Q: How can a small protein grip a site that combines an exposed strand edge, greasy patches and scattered charges?

A: It has to satisfy backbone hydrogen bonds and cover hydrophobic side chains without stranding a charge. Here the target is the small subunit of bacterial acetolactate synthase, and the binder is a 69-residue minibinder. All structures and outcomes are a model's predictions, plausible but untested by experiment.

Q: These are the sequences.

Target: MRRILSVLLENESGALSRVVGLFSQRAFNIESLTVAPTDDPTLSRMTIEAYGDEQVLEQIEKQLHKLVDVFKVISLSDCEHVEREVMLVKVRAQGSSRDELKRLAEIFRGQIVDVTTKSYTIQLVGTKDKLDAFVKALKEESSLIEIVRSGLISLSRGEKNCL

Starting binder: GRRRRRRPVRFHRSVEDDDGNFHSWIIDAVFDDDGNVVYPALSVKSNDLAFILEAASLYIALLARQPRS

This is the structural model for those sequences.
């Protein structure tokens, strides 16, 4: 079972340390963790993508609510939401592969953000499945030199703030 | 004297493991002239808990360098 949790907590090292401590004590799979300050500099928003049994995920959510530094926990996977990841990938682009790599970037609506005689660096913003498909397609055309990929960010759809 | 300015810095680590899984973390930070961290952000894409905890530990250390207020 997949769950996307949005956590509003104090923007402070002790607060984050206590939240991270819960992860190290539990048997569940995290695939993504993002943290950044909100427009209130005393507050941070953490987005967690987690997989596990429903009971384990419910227990983690309950434990997060109990932390004094945590003001709000929302399961975005339970509402209509949007989710995005950002990826930068550097790929070997020599000879005939240069034209094909350019075409792939255009098809996926990615942006070539750097060009050398032997490489392209491509930016892609999208869902996990889109980014995974792009990486698979790139690997069929050439060798990857380096990938840097963000964790997930996510917000509820509609007029109301789920936090 | 020197004008105060903010210095954006990005730290990252990325690796593909033997199973083909990607592990990436990105820490964005802004440093002021006094060496304090302003507006740090963390992003981790990984299914490896040890990798996630490493990134989180680095980010927690940066948060401790924020000015008090």
């Amino acid at each position: 079972m997949r769950r996307i949790l949005s956590v509003l907590l104090e923007n402070e090292s002790g607060a984050l340390s206590r939240v991270v401590g819960l992860f190290s004590q539990r048997a569940f799979n995290i695939e993504s963790l993002t943290v950044a300050p909100t427009d209130d500099p005393t507050l941070s928003r953490m987005t967690i993508e987690a997989y596990g049994d429903e009971q384990v995920l419910e227990q983690i959510e309950k434990q997060l609510h109990k932390l004094v530094d945590v003001f709000k926990v929302i399961s975005l996977s339970d509402c209509e939401h949007v989710e995005r990841e950002v990826m930068l990938v550097k790929v070997r682009a020599q000879g005939s592969s240069r034209d094909e790599l350019k075409r792939l970037a255009e098809i996926f609506r990615g942006q070539i953000v750097d060009v050398t005689t032997k490489s392209y660096t491509i930016q892609l913003v999208g869902t996990k499945d889109k980014l995974d498909a792009f990486v698979k397609a790139l690997k069929e055309e050439s060798s990857l030199i380096e990938i840097v990929r963000s964790g997930l960010i996510s917000l509820s759809r509609g007029e109301k703030n789920c936090l | 004297g020197r004008r105060r300015r903010r210095r954006p810095v990005r730290f990252h680590r990325s690796v593909e493991d033997d199973d083909g899984n990607f592990h990436s973390w990105i820490i964005d930070a802004v440093f002021d002239d006094d060496g304090n961290v302003v507006y740090p952000a963390l992003s981790v894409k990984s299914n490896d808990l040890a990798f996630i905890l490493e990134a989180a530990s680095l980010y927690i250390a940066l948060l401790a360098r924020q000015p008090r207020s």

How do the two meet?

A: The binder's third strand pairs with the target strand from Glu31 to Val35, its helix lies over target Leu16 and Val20, and its first two strands reach target Ile147 to Ser150. Each trial mutates the best design so far and is compared with it. Mutated residues are always the binder's, and the partners they touch are the target's.

Q: What do Phe22Asn, Ile26Val and Lys45Ala do?

A: Phe22 rests on Val135, Lys139 and Ile147, Ile26 on Val148 and Ser150, and Lys45 forms salt bridges with Glu49 and Glu85. The predicted effect is strongly negative. Both bridges vanish and the other two positions keep only glancing contact, so lost packing and lost charge pairing may both contribute.

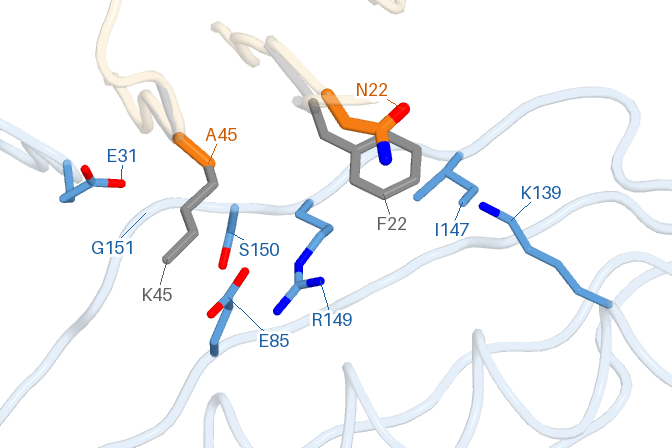
Lys45Ala and Phe22Asn near target Glu85, Arg149, Lys139 and Ile147, with old side chains gray, new ones orange and target residues blue. In every panel, a dashed line is a polar contact in that particular model; the text goes by what most predictions agree on, which may be fewer bonds.

Q: What about Ala41Ser with Ala56Leu?

A: Ala41 touches Ala36, and Ala56, on the helix, touches only Val20. The predicted effect is positive, and both mutations are kept. Ser41 still touches Ala36, while Leu56 reaches Leu16, Val20, Phe23 and Leu33. Filling that hydrophobic patch is the likely gain, though neither mutation is tried alone.

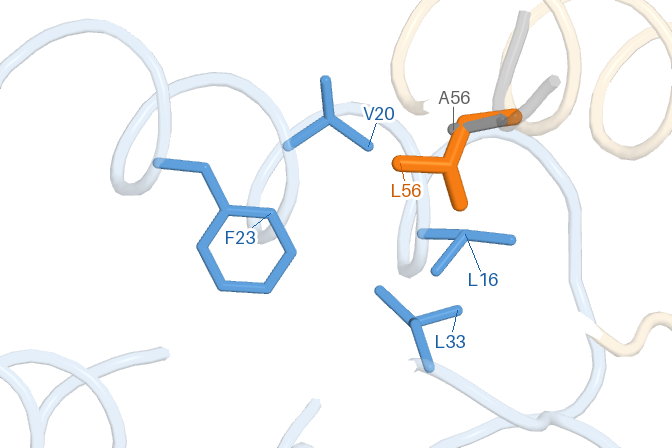
Ala56Leu beside target Leu16, Val20, Phe23 and Leu33.

Q: And Val44Leu with Gln66Thr?

A: Val44 pairs its backbone with Leu33, and Gln66 hydrogen-bonds to Asn11. This pair has a negative predicted effect. Leu44 adds packing on Ser32 and Leu33, but Thr66 holds no steady contact, perhaps being too short to reach Asn11.

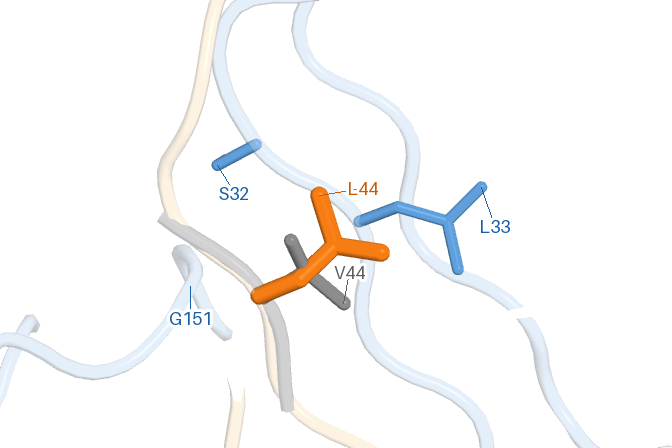
Val44Leu beside target Ser32 and Leu33.

Q: How do Lys45Ala, Tyr59Ile and Ile60Val fare?

A: Lys45 bridges the two glutamates, Tyr59 covers Leu16 and Val35, and Ile60 covers Ser13, Leu16 and Ser17. The prediction is strongly negative. The bridges go, Ile59 misses Val35 and Val60 misses Ser13, suggesting that the smaller side chains fall short of their partners.

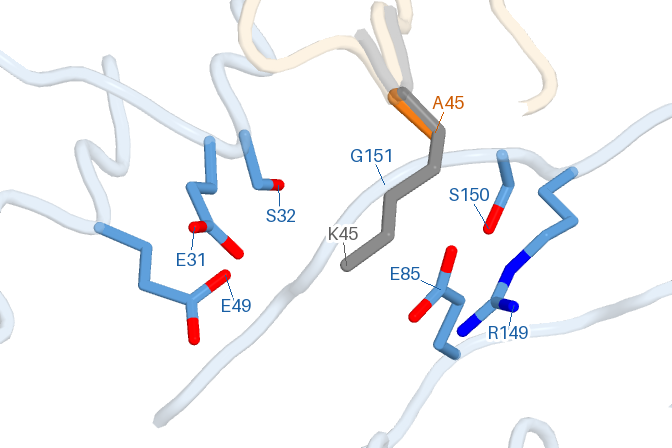
Lys45Ala near target Glu49, Glu85 and Arg149.

Q: What happens with Glu16Ile and Leu42Ile?

A: Glu16 grazes Lys139, while Leu42 packs against Val35 and pairs with its backbone. The effect is predicted to be negative. Ile42 keeps both contacts and Ile16 has no steady partner. Losing an acid near Lys139 may matter, but the contacts explain little.

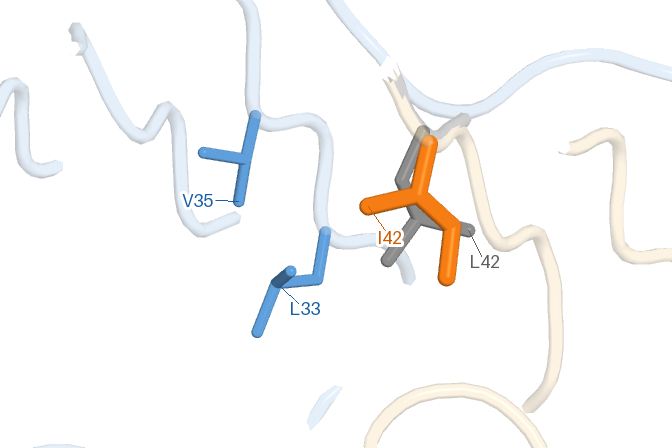
Leu42Ile beside target Leu33 and Val35.

Q: And Leu42Tyr with Leu63Asn?

A: Leu42 lies on Val35, and Leu63 on Glu12, Ser13 and Leu16. Together they have a strongly negative predicted effect. Tyr42 shifts its packing to Leu33, and Asn63 trades its packing for a hydrogen bond to Asn11, probably poor compensation for uncovering nonpolar surface.

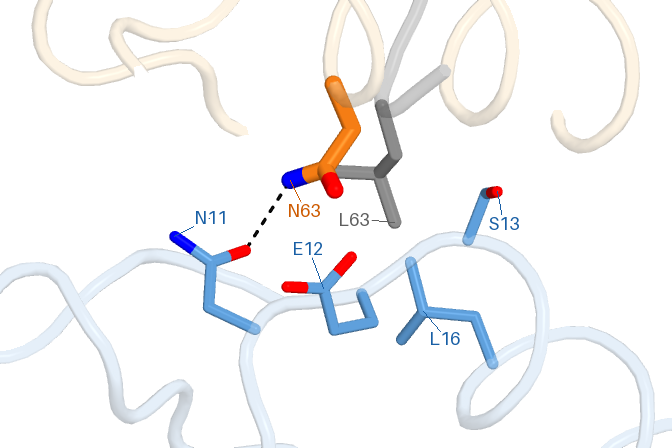
Leu63Asn near target Asn11, Glu12, Ser13 and Leu16.

Q: What of Leu42Phe, Ser43Glu and Leu56Met?

A: Leu42 touches Val35, Ser43 touches Ser150 and hydrogen-bonds to the Gly151 backbone, and Leu56 fills the hydrophobic patch. The predicted effect is again strongly negative. Phe42 and Glu43 add contacts with Leu33 and Thr34 respectively, but Met56 loses Phe23 and Leu33. A looser patch or a charge in a tight spot could be responsible.

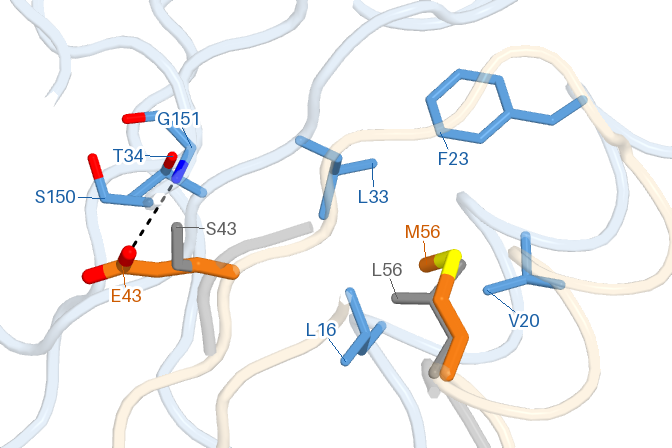
Leu56Met and Ser43Glu with target Val20, Phe23, Leu33, Thr34 and Ser150.

Q: What do His12Asn, Ser14Met and Val44Gln do?

A: His12 brushes Glu146 and Val148, Ser14 hydrogen-bonds to Glu146 and the Ile147 backbone, and Val44 pairs with Leu33. The prediction comes out strongly negative. Asn12 has no steady contact, Met14 lacks the hydroxyl that made those bonds, and Gln44 puts a polar group against Leu33. Any of these could contribute.

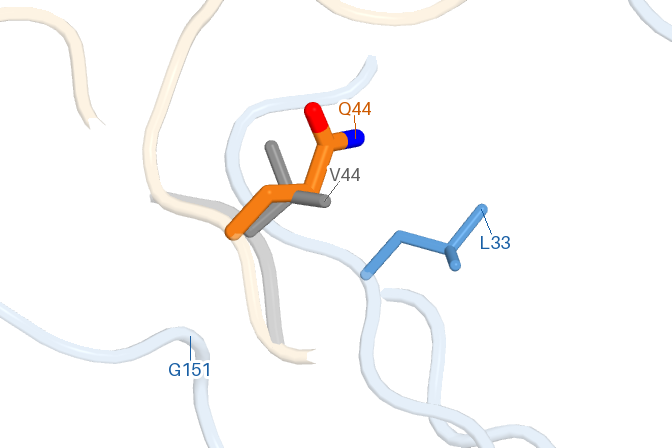
Val44Gln near target Leu33 and Gly151.

Q: And Phe22Asn with Ala64Ile?

A: Phe22 now sits on Leu144 and Ile147, and Ala64 just reaches Ser13. Their predicted effect is negative. Ile64 packs against Ser13, but Asn22 only skims Ile147, and binder Gln66 loses Asn11. Both trials with Asn22 suggest that this surface prefers a large ring.

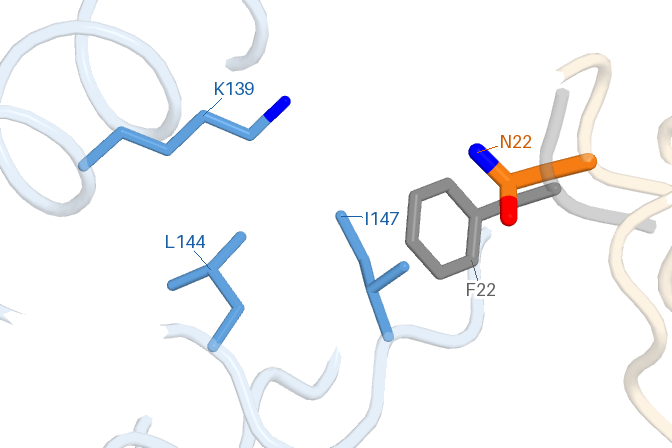
Phe22Asn near target Lys139, Leu144 and Ile147.

Q: How about Ser43Glu with Leu63Lys?

A: Ser43 bonds to the Gly151 backbone, and Leu63 covers Glu12, Ser13 and Leu16. A strongly negative effect is predicted. Glu43 loses that bond, and Lys63 bonds to Asn11 but leaves Leu16, while binder Gln66 loses Asn11. Charged side chains may suit these spots poorly.

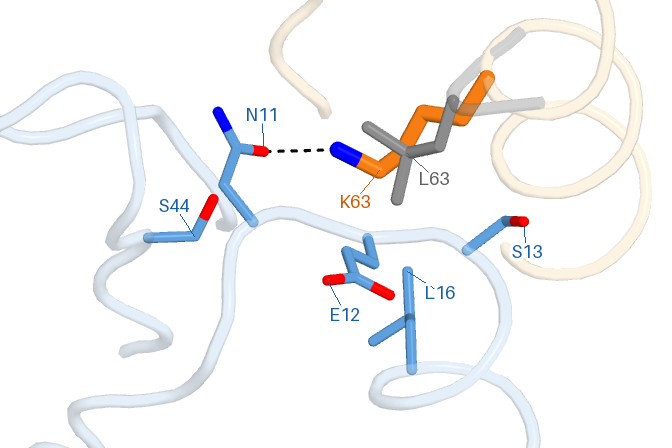
Leu63Lys near target Asn11, Glu12, Ser13 and Leu16.

Q: And His12Asn with Gly20Tyr?

A: His12 lightly touches Glu146 and Val148, and the Gly20 backbone hydrogen-bonds to Lys139. Here the predicted effect is negative. Asn12 loses touch, and Tyr20 gives up the bond for a faint contact with Lys139. Glycine may allow a backbone shape that tyrosine resists.

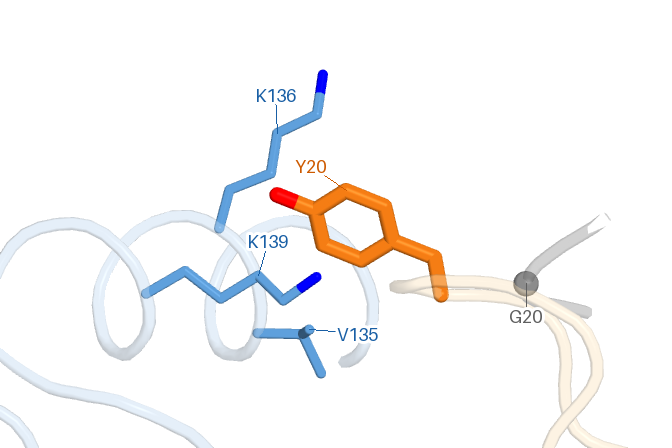
Gly20Tyr near target Val135, Lys136 and Lys139, with the old binder laid onto the new pose.

Q: What do Tyr59Trp and Leu63Tyr do?

A: Both old residues lie on Leu16, with Tyr59 also on Val35 and Leu63 on Glu12 and Ser13. The pair's predicted effect is strongly negative. Both new rings reach Leu16, but binder Leu56 loses it, and binder Ile60 loses Ser13 and Ser17. The extra bulk probably displaces the helix.

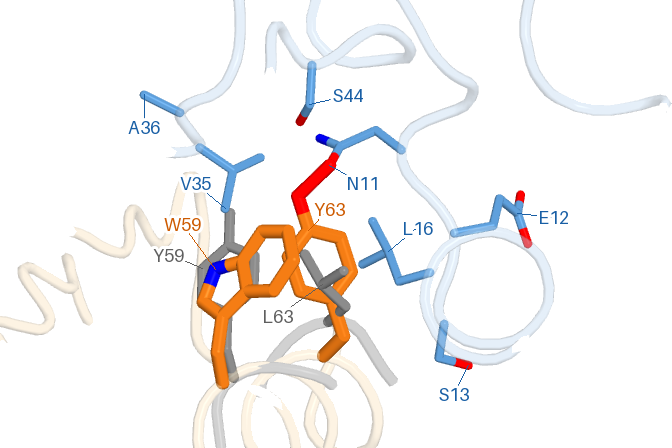
Leu63Tyr and Tyr59Trp near target Asn11, Glu12, Leu16 and Val35.

Q: And Val44Ala with Leu63Glu?

A: Val44 pairs with Leu33, and Leu63 covers Glu12, Ser13 and Leu16. The predicted effect is negative. Ala44 keeps the pairing, but Glu63 hardly reaches Leu16 and brings an acid near Glu12. Leucine seems to fit here, although every replacement comes with another mutation.

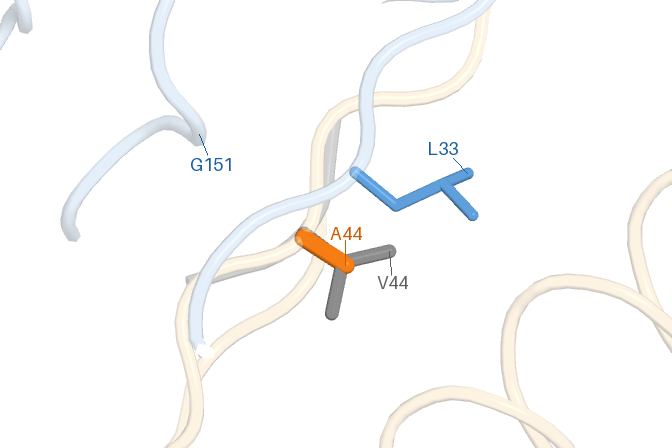
Val44Ala near target Leu33 and Gly151.

Q: What happens with Val44Ile, Lys45Arg and Ala64Arg?

A: Val44 pairs with Leu33, Lys45 bridges Glu49 and Glu85, and Ala64 grazes Ser13. The predicted effect is positive, so all three carry forward. Ile44 packs against Leu33 and adds a backbone bond to Ser32. Arg45 keeps both bridges and bonds to the Glu31 backbone, despite the nearby positive Lys128 and Arg149. Arg64 makes only faint contact, so the gain probably comes from the strand.

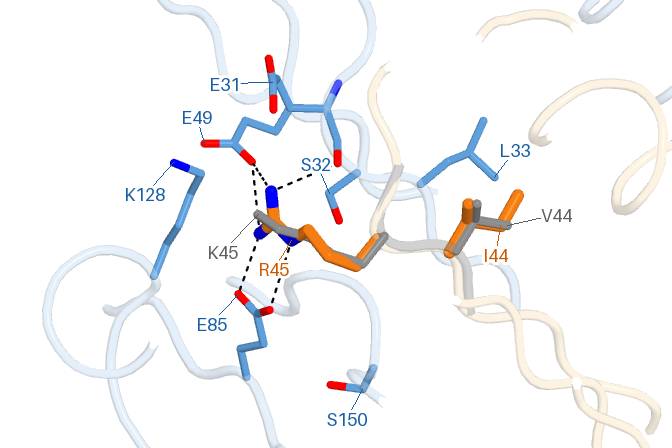
Lys45Arg and Val44Ile with target Glu31, Ser32, Leu33, Glu49 and Glu85.

Q: And Arg45Lys with Ile60Leu?

A: Arg45 engages Glu31, Glu49 and Glu85, and Ile60 covers Ser13, Leu16 and Ser17. This gives a negative predicted effect. Leu60 keeps the same partners, but Lys45 loses Glu31 and Glu49. Arginine's broad guanidinium group likely serves several acceptors better than lysine's amine.

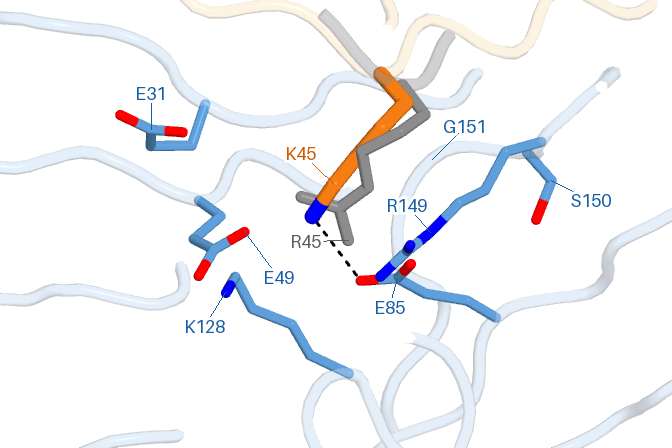
Arg45Lys near target Glu31, Glu49 and Glu85.

Q: What about Phe22Tyr with Asn47Asp?

A: Phe22 rests on Lys139, Leu144 and Ile147, and Asn47 brushes Ile30 and Glu31. The predicted effect is neutral, and neither is kept. Tyr22 still covers Lys139 and Ile147, so either ring seems to serve. Asp47 sits by the like-charged Glu31 with no evident net cost.

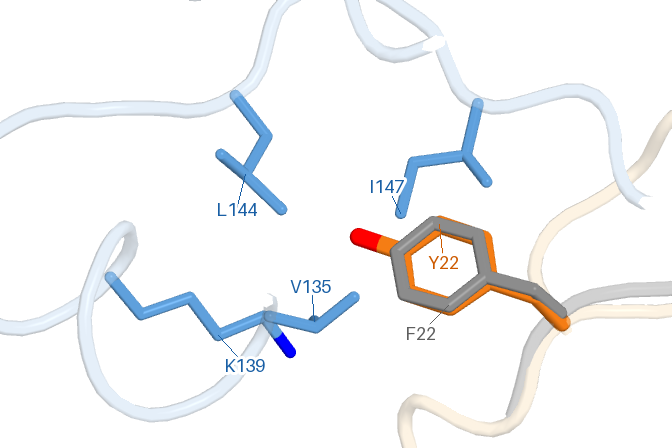
Phe22Tyr near target Lys139, Leu144 and Ile147.

Q: And Phe22Tyr and Asn47Asp together with Asp33Glu?

A: Phe22 and Asn47 start as before, and Asp33, in a loop, has no steady partner. The prediction is essentially unchanged, and the best design so far stays. Tyr22 retains the ring's contacts, Asp47 remains near Glu31, and Glu33 stays off the target, which probably explains the indifference.

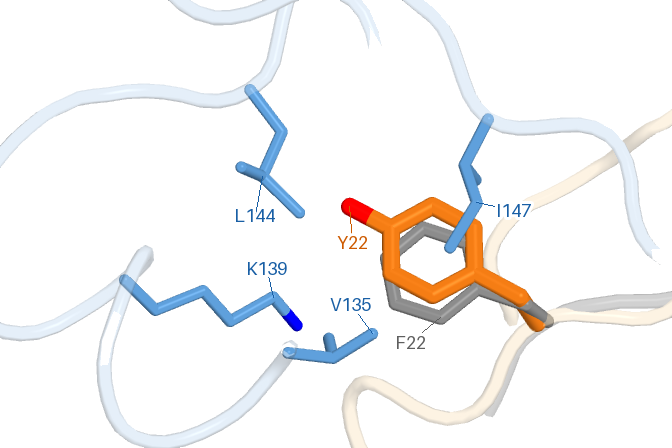
Phe22Tyr with target Val135, Lys139, Leu144 and Ile147.

Q: What do Arg10Gln and Pro40Ala do?

A: Arg10 has no steady contact, and Pro40 skims Ala36 and Pro37. The effect is predicted to be positive, and both are kept. The contacts do not explain it: neither gains a partner, and binder Leu63 even loses Leu16. Removing proline might ease the binder's third strand.

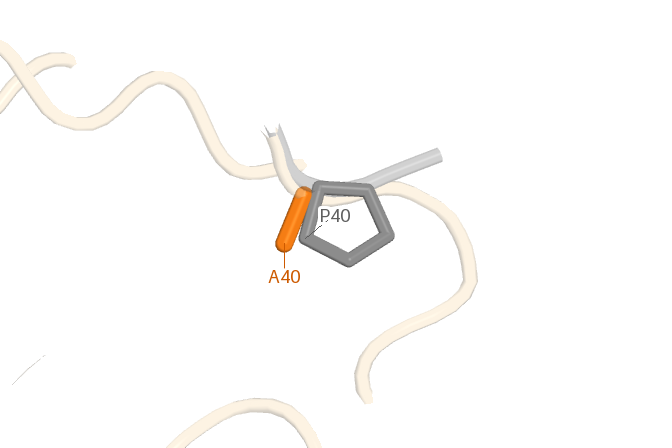
Pro40Ala, with no target residue close enough to be drawn.

Q: And Arg45Tyr with Ser46Met?

A: Arg45 bridges Glu49 and Glu85, and both old residues bond to the Glu31 backbone. The predicted effect is strongly negative. Met46 keeps its backbone pairing, and Tyr45 hydrogen-bonds to Arg149 but cannot form salt bridges. As with alanine, the missing positive charge is the likely cost.

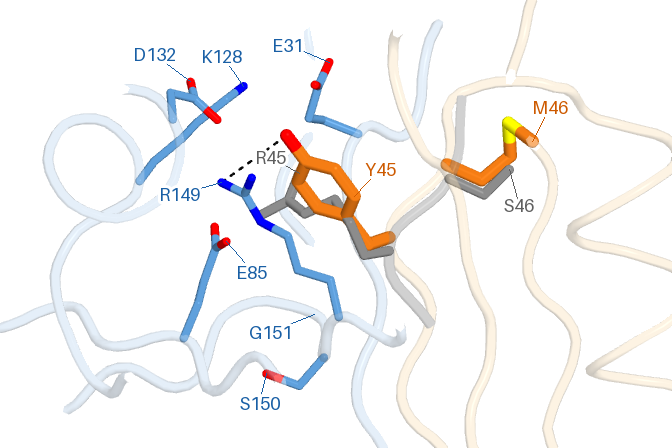
Arg45Tyr and Ser46Met near target Glu31, Glu85 and Arg149.

Q: Which design is best overall?

A: The one carrying Arg10Gln, Pro40Ala, Ala41Ser, Val44Ile, Lys45Arg, Ala56Leu and Ala64Arg. It is predicted to be far better than the start, with a confidently modelled interface.

Final binder: GRRRRRRPVQFHRSVEDDDGNFHSWIIDAVFDDDGNVVYASLSIRSNDLAFILEALSLYIALLRRQPRS

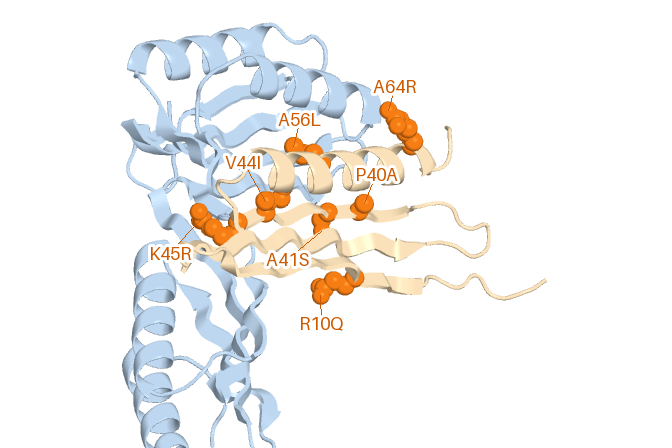
The final complex, with the target pale blue, the binder pale orange and side chains that differ from the start as orange spheres.

Q: What does this target want from a binder?

A: The predictions favor a strand that pairs binder positions 42, 44 and 46 with target Val35, Leu33 and Glu31. On it, they favor leucine at 42, a small serine at 43, isoleucine at 44, and arginine at 45 to reach target Glu49 and Glu85. On the helix, binder Leu56, Tyr59, Ile60 and Leu63 cover the surface around target Leu16, with Gln66 reaching target Asn11. On the other flank, they favor an aromatic ring at binder position 22 and a hydrogen-bonding serine at 14, both against target Ile147.

Since the mutations come in groups, each preference is an inference. The predictions argue against removing the positive charge at binder position 45, placing an acid at 43, shrinking 22, putting polar groups at 63, or crowding the helix with larger rings.